# Redesigning a nanobody against ClpS

The target was the ATP-dependent Clp protease adaptor ClpS from a Bacteroidota bacterium.

Target sequence: MNADYINNPKMDEASSKRGGLNKFLILHNDDFHTFDYVVDALVEVCNHDSAQAEQCAYIAHYKGKCDIKKGRFDKLNVMKQELLEKELIVTIE

Starting nanobody, numbered sequentially along the chain: EVQLVESGGGLVQTGDSLRLSCAASGSVLSTRPTAWFRQAPGKQRELVARVSSSGGISYADFAKVRFTISRDTAKQTVYLQMSSLRPEDTAVYYCAVIDGGLIYWGQGTQVTVSS

Co-folded model of the target and the binder:
Amino acid sequence: MNADYINNPKMDEASSKRGGLNKFLILHNDDFHTFDYVVDALVEVCNHDSAQAEQCAYIAHYKGKCDIKKGRFDKLNVMKQELLEKELIVTIE
Amino acid sequence: EVQLVESGGGLVQTGDSLRLSCAASGSVLSTRPTAWFRQAPGKQRELVARVSSSGGISYADFAKVRFTISRDTAKQTVYLQMSSLRPEDTAVYYCAVIDGGLIYWGQGTQVTVSS
């Protein structure tokens, strides 16, 4: 079982309800997507306003990664799936 | 379901090279985005390199000069060639494939670089 959870101890904690509101959705930088593409994805998927999305895209670009959302695993996992379908690399930590 | 198996890790000296391999089940590596991540003890997992669905390649800043990702779709294998290894490269290296909005991870392969 190679999905984000059961057979990887770091991922298995993501399925636990004990740390539900303490999870972070992390956007990892890439060199493929334009700044505007990333911003639009964050607005659409994470309900960020434009300024927040721009700040997140900027941080990911210059720092390598950015915490883009905090919350329950179940909610973050839906956002993660949508962003991954847009070819943005995101993880839940 | 995608199954991934990493290999090629080990104990090496500073300055050495290693080639990591990730074998995938089925034919998922033909068009699916793939990536290498690494995780040192007590740290968050970090992206090392990726290949997009169109074949575009991107690296983290620390990897741009010393590491090369490649993909052999005929063998359904993705590689990470690491050169000029340093102690800070010590980590478990994970292969990942993105399919259907999910990330599939391998078990990881340990790379340990002694000074």

Nothing was measured in a laboratory: all structures and effects on binding described here are computed predictions.

Design 1. P33L/S52A changed a residue in each of the nanobody's first two binding loops. P33, in CDR1, rested against the target's E87, and S52, in CDR2, lay against the target's F32. The result was a better predicted binder than the starting design and became the incumbent, the design on which further substitutions were made. L33 kept the contact with E87 and also reached the target's I89, while A52 stayed on F32. The binder's R50 lost a hydrogen bond to the E87 backbone. Both new side chains put nonpolar surface against nonpolar target residues, which may explain the gain, though neither was tested alone.

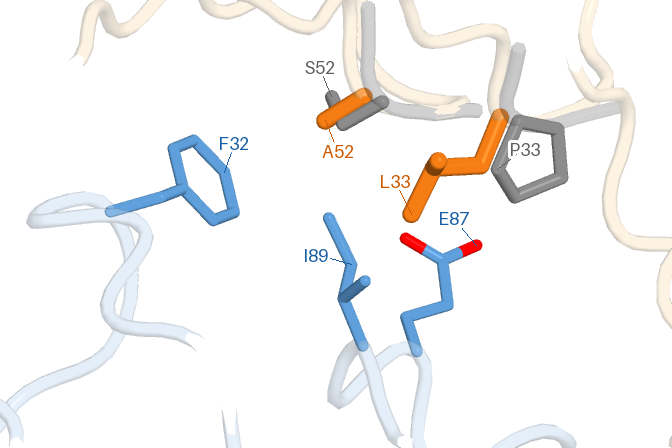
P33L/S52A beside the target's F32, E87 and I89, with old side chains in gray, new ones in orange and target residues in blue. These views use one predicted model apiece and draw its polar contacts as dashes; the text counts only contacts that most of the models share.

Design 2. S58G removed the side chain of a CDR2 serine that, in the incumbent, only grazed the target's D30 and D31. This gave a better predicted binder, and the substitution was carried forward. G58 itself just brushed the target's D30 and F32, but the nanobody shifted its position. Its framework residue L47 now met D30, and R50 regained its hydrogen bond to the target's E87 backbone and added a salt bridge with that residue. Glycine probably helped indirectly, providing the room or backbone freedom for other residues to settle against the target.

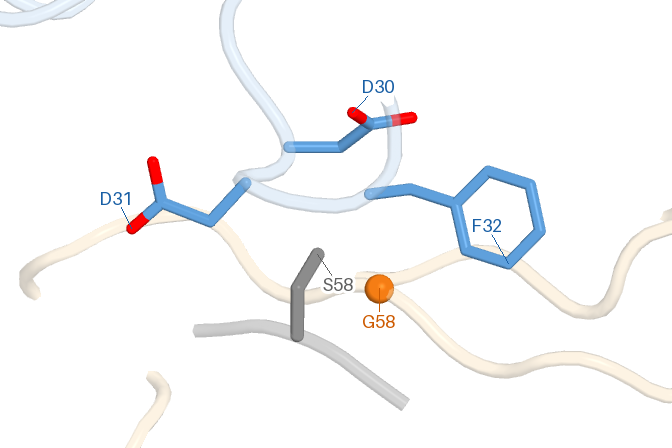
S58G with the target's D30, D31 and F32.

Design 3. G56S added a small polar side chain to a CDR2 glycine that lay at the edge of the target's F32. The design was a poorer predicted binder, so the incumbent stayed. S56 made fuller contact with F32, but the binder's R50 lost its hydrogen bond to the target's E87 backbone, and framework residue W105 came away from the target's N7. Even a small side chain here may disturb how the loop sits, costing more elsewhere than it gains locally.

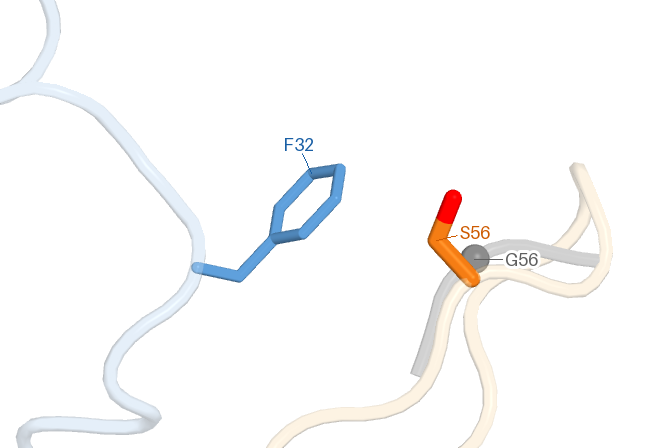
G56S next to the target's F32.

Design 4. R50Y/G58A made two substitutions in CDR2. R50 lay against the target's D30 and F32, formed salt bridges with D30 and E87, and hydrogen-bonded to H33 and the E87 backbone, whereas G58 only skimmed D30 and F32. Together the changes made a poorer predicted binder and were dropped. Y50 hydrogen-bonded to D30 and touched the target's F32 and I89, but a neutral ring could not replace the salt bridges. A58 made only faint contacts, and the binder's L47, Y59 and K64 lost interactions with the target's D30 or D31. Removing a positive charge from between two acidic residues is a likely cause, although the added methyl group at 58 may have contributed.

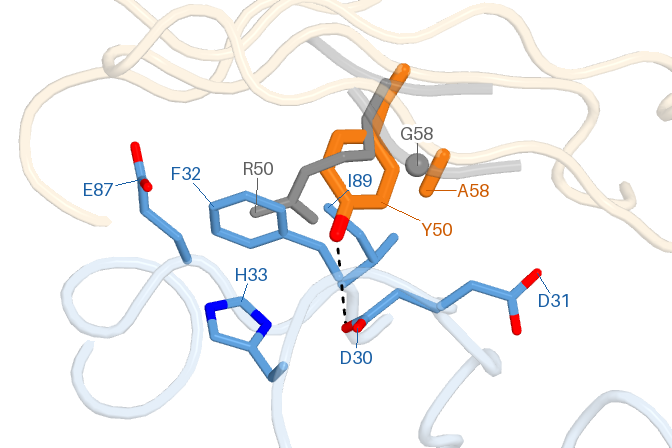
R50Y/G58A among the target's D30, D31, F32, H33, E87 and I89.

Design 5. S53G took away a CDR2 hydroxyl that hydrogen-bonded to the target's E87. Predicted binding was about the same, and the incumbent kept its serine. G53 had no lasting contact with the target, while the binder's W105 exchanged a contact with the target's N7 for one with T91. The hydrogen bond appeared dispensable, perhaps because water can satisfy such polar groups about as well as they satisfy each other.

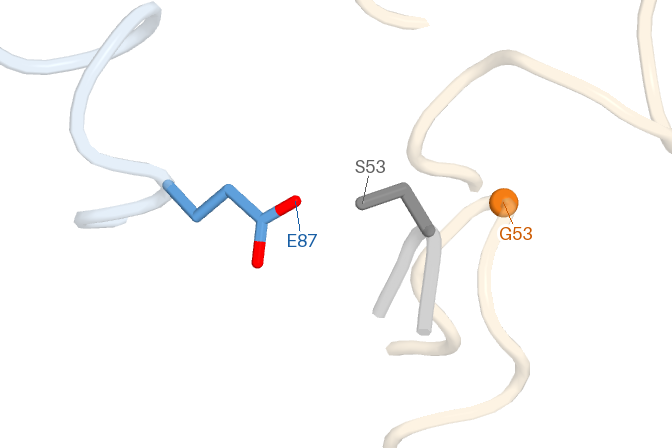
S53G with the target's E87.

Design 6. G56N/G58P replaced two CDR2 glycines, both in light contact with the target's F32, and G58 with D30 as well. This was a far poorer predicted binder and was discarded. The nanobody could not be placed reliably on the target, so there were no new contacts to interpret. Proline restricts the backbone and asparagine adds bulk, and either could have upset a loop shape that relied on glycine.

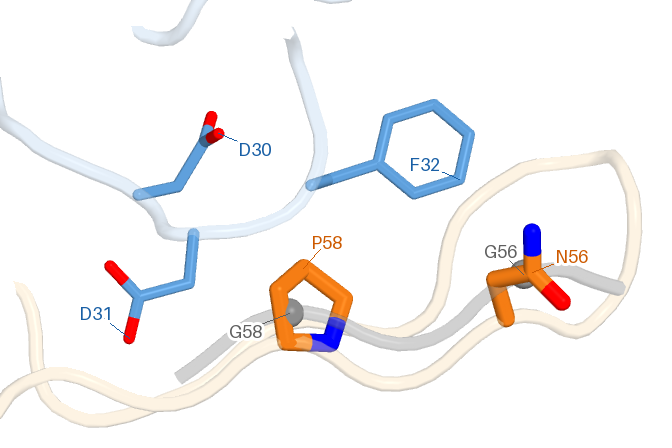
G56N/G58P near the target's D30, D31 and F32.

Design 7. Y59D exchanged an aromatic CDR2 side chain for a short acidic one. Y59 held the target's D30 through a hydrogen bond between the two backbones. The design was neither a better nor a poorer predicted binder to any clear degree, and it was not kept. D59 made the same backbone bond, and the binder's W105 again moved from the target's N7 to T91. A main-chain contact can survive a large change of side chain, which probably explains the tolerance.

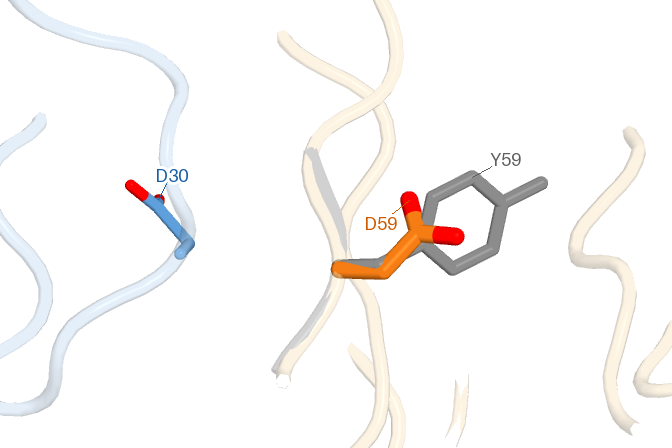
Y59D alongside the target's D30.

Design 8. L33R/G56L put a positive charge in CDR1, where L33 leaned on the target's E87 and I89, and a leucine in CDR2, where G56 brushed the target's F32. The pair proved a poorer predicted binder than the incumbent and was set aside. R33 formed a salt bridge with E87 and hydrogen bonds to the target backbone at L84, E87 and L88, and L56 lay against F32. However, position 33 no longer touched I89, the binder's R50 lost its hold on E87, and framework residue Q44 lost its hydrogen bond to the target's K65. The new arginine may have competed with R50 for the same glutamate. Filling position 56 had already been unfavorable in design 3, so the leucine could also be responsible.

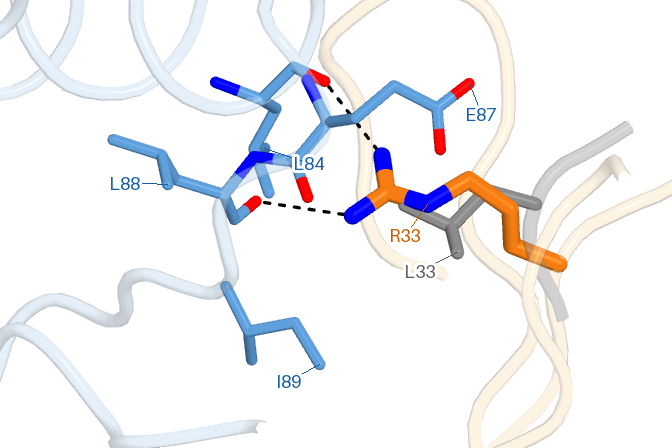
L33R with the target's L84, E87, L88 and I89.

Design 9. G58K/I98P changed the CDR2 glycine bordering the target's D30 and F32, along with a CDR3 isoleucine that sat against the target's L84. A much poorer predicted binder resulted, leaving the incumbent in place. No dependable bound arrangement emerged. Lysine may have been too large for a site where removing serine had helped, and proline may have distorted CDR3 and its hydrophobic contact, but the two effects could not be separated.

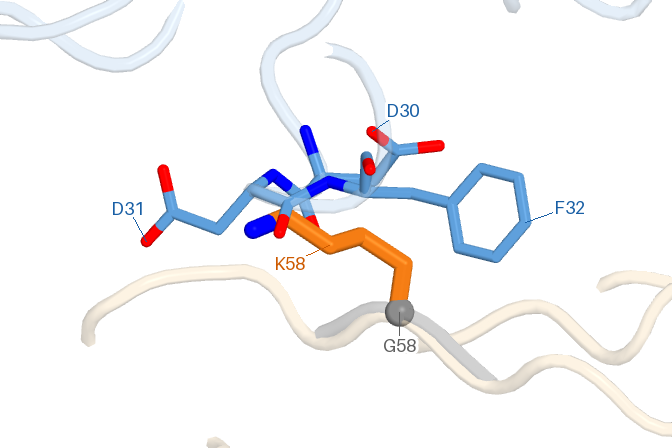
G58K laid onto the earlier design's pose, with the target's D30, D31 and F32.

Design 10. L33W enlarged the CDR1 leucine that contacted the target's E87 and I89. On its own, this substitution made a far poorer predicted binder, and L33 was retained. The modelled complex was too uncertain for its contacts to be read. Tryptophan is hydrophobic like leucine, so the likely problem was shape: its broad, rigid ring may not fit a space that accepted proline or leucine.

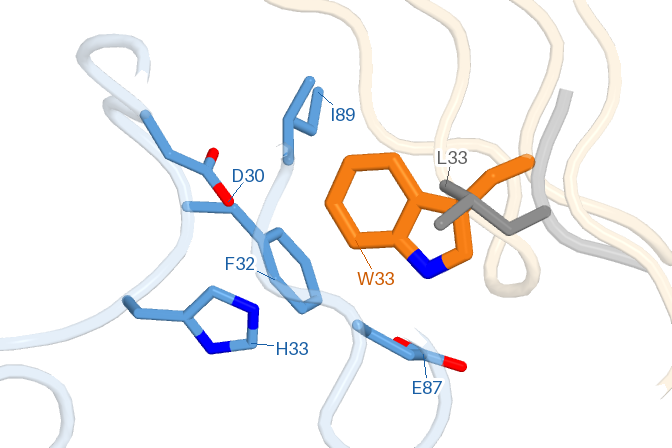
L33W with the target's D30, F32, H33, E87 and I89.

Design 11. G56V/I103V introduced valine at the CDR2 glycine beside the target's F32 and at a CDR3 isoleucine touching the target's D4 and L84. The design was a much poorer predicted binder and went no further. It had no trustworthy placement on the target. A branched side chain at 56 is a plausible cause, since every replacement of that glycine had come with a decline, but shortening I103 could also have weakened the modelled contact with L84.

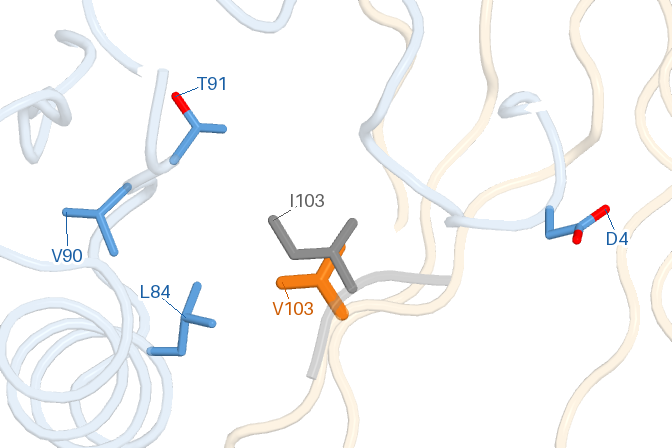
I103V with the target's D4, L84, V90 and T91.

Design 12. L29F/G100R altered a CDR1 leucine that had no consistent contact with the target and a CDR3 glycine that just reached the target's E85. The combination was a better predicted binder and became the incumbent. F29 remained off the interface, and R100 still only grazed E85. The binder's W105 gained a backbone hydrogen bond with the target's N2 and lost its contact with N7. These contacts do not readily explain the improvement. Arginine may be attracted to the acidic surface around E85, or phenylalanine may support CDR1 from within, but no salt bridge appeared at 100 and neither substitution was isolated.

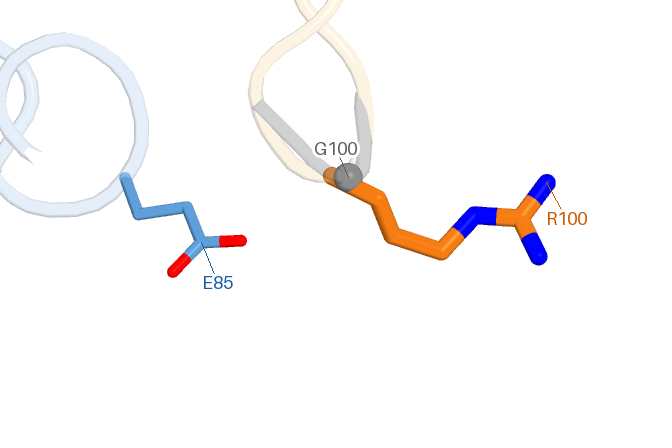
G100R near the target's E85.

Design 13. Y104F removed the hydroxyl from a CDR3 tyrosine that rested on M1 and A3 at the target's N-terminus. It was a comparable predicted binder, so Y104 stayed. F104 made no persistent contact with the target. Since losing those interactions made little difference, they probably contributed little, as might be expected at the end of a chain.

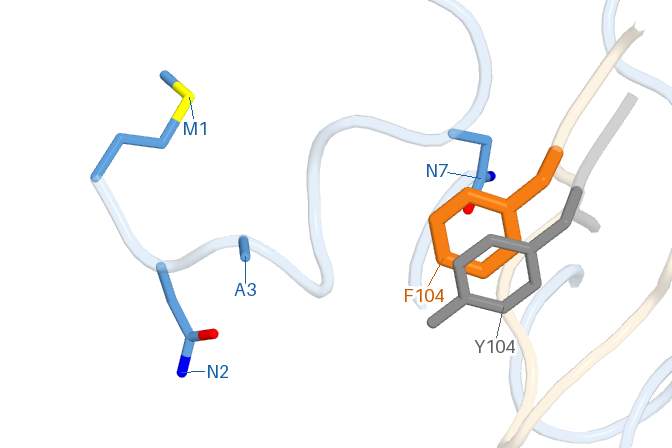
Y104F with the target's M1, N2, A3 and N7.

Design 14. I57Q replaced a hydrophobic CDR2 residue, in only marginal contact with the target's F32, with a polar one. This produced a better predicted binder, which took over as the incumbent. Q57 was just as peripheral to F32, while the binder's I103 lost its interactions with the target's D4, and Y104 left the target's A3. The contacts offer no clear reason for the gain. Glutamine may simply suit a position that is likely to face water.

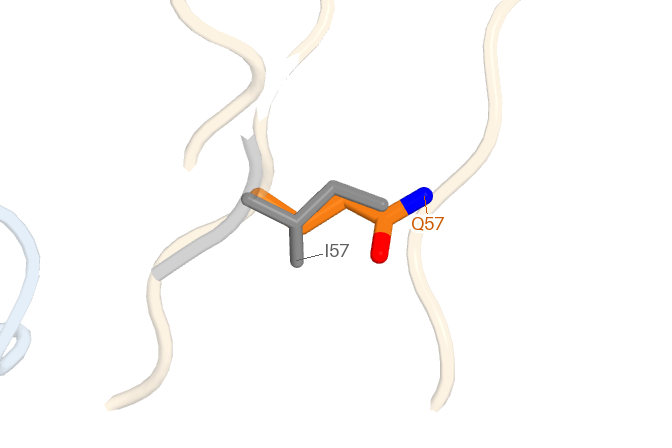
I57Q, with no target residue close enough to be drawn.

Design 15. V28T/T34S made two conservative changes in CDR1, at residues that had no regular contact with the target. The outcome was a poorer predicted binder, and neither was adopted. T28 and S34 also stayed clear of the target, but other contacts changed. The binder's R32 gained a salt bridge with the target's E87, while S53 lost its hydrogen bonds to that glutamate and A52 parted from the target's F32. One or both original residues may help to position the loops that do touch the target.

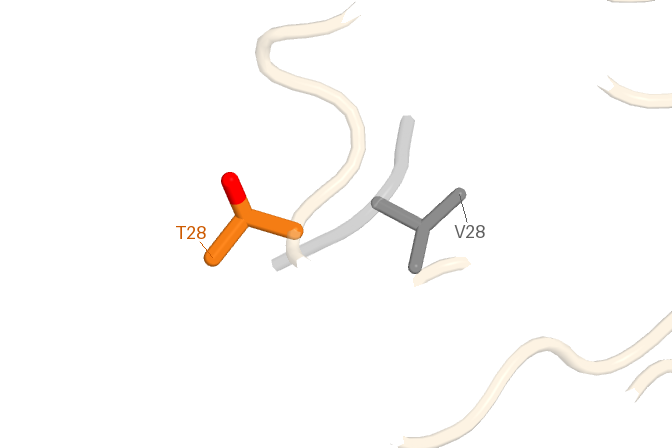
V28T, with no target residue near enough to appear.

Design 16. R50T/I103Q changed the CDR2 arginine that bridged the target's D30 and E87 and also contacted its F32, H33 and I89, together with the CDR3 isoleucine on the target's L84. The design was a far poorer predicted binder, and the incumbent stood. No convincing complex was obtained. Threonine has neither the reach nor the charge of arginine, and glutamine is a less natural partner for leucine, so either substitution could have contributed.

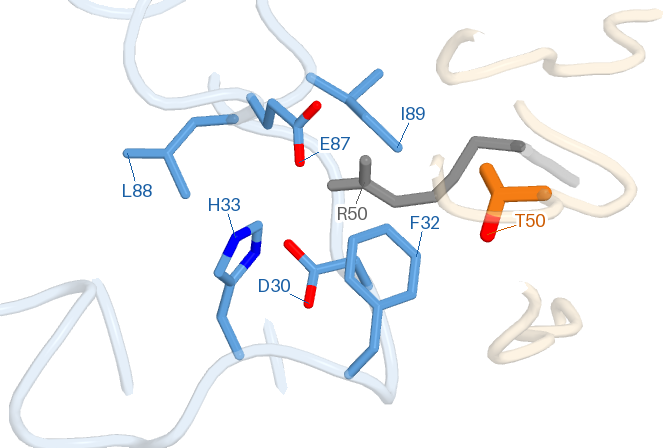
R50T among the target's D30, F32, H33, E87, L88 and I89.

The best design overall was design 14, which carried L29F/P33L/S52A/I57Q/S58G/G100R. It was a far better predicted binder than the starting nanobody, and its interface was modelled with confidence.

Final sequence: EVQLVESGGGLVQTGDSLRLSCAASGSVFSTRLTAWFRQAPGKQRELVARVASSGGQGYADFAKVRFTISRDTAKQTVYLQMSSLRPEDTAVYYCAVIDRGLIYWGQGTQVTVSS

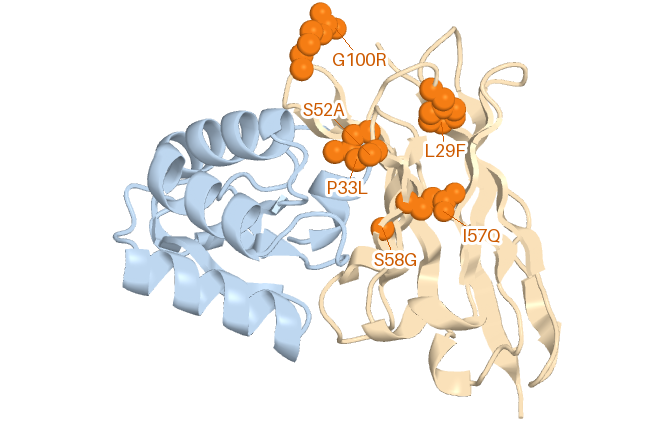
The whole final complex, with the target in pale blue, the binder in pale orange and the side chains that differ from the start as orange spheres.

Against this target, the predictions favor a binder that engages two loops at once, D30 to H33 and E87 to I89, each of which mixes acidic and nonpolar residues. The binder's R50 linked them, with a positive charge for the target's D30 and E87 and a long side chain to lie against F32 and I89. Both designs that replaced it fared worse, though each carried a second substitution. Around that arginine, the preferred arrangement was a medium-sized aliphatic residue at 33, a small one at 52, and glycines at 56 and 58.

The modelled interface also drew on hydrophobic residues in CDR3 and the framework. The binder's I98 and I103 covered the target's L84, while F37, L47 and W105 between them covered the target's H28, I89 and T91. Among polar contacts, the binder's K64 paired with the target's D31, and Q44 with the target's K65. These framework residues were never varied, so their importance is inferred from the structure alone. Binder positions 53, 59 and 104 tolerated the changes tried. Glutamine at 57 and the F29/R100 pair were favored without an evident explanation in their contacts.

The predictions argue against adding side chains at binder positions 56 or 58 and against tryptophan at 33. With less certainty, because the substitutions came in pairs, they also discourage arginine at 33, replacing the isoleucines at 98 and 103, and disturbing V28 and T34. New contacts alone were a poor guide: several designs gained an interaction, lost others around the target's D30, F32 or E87, and ended up as poorer predicted binders.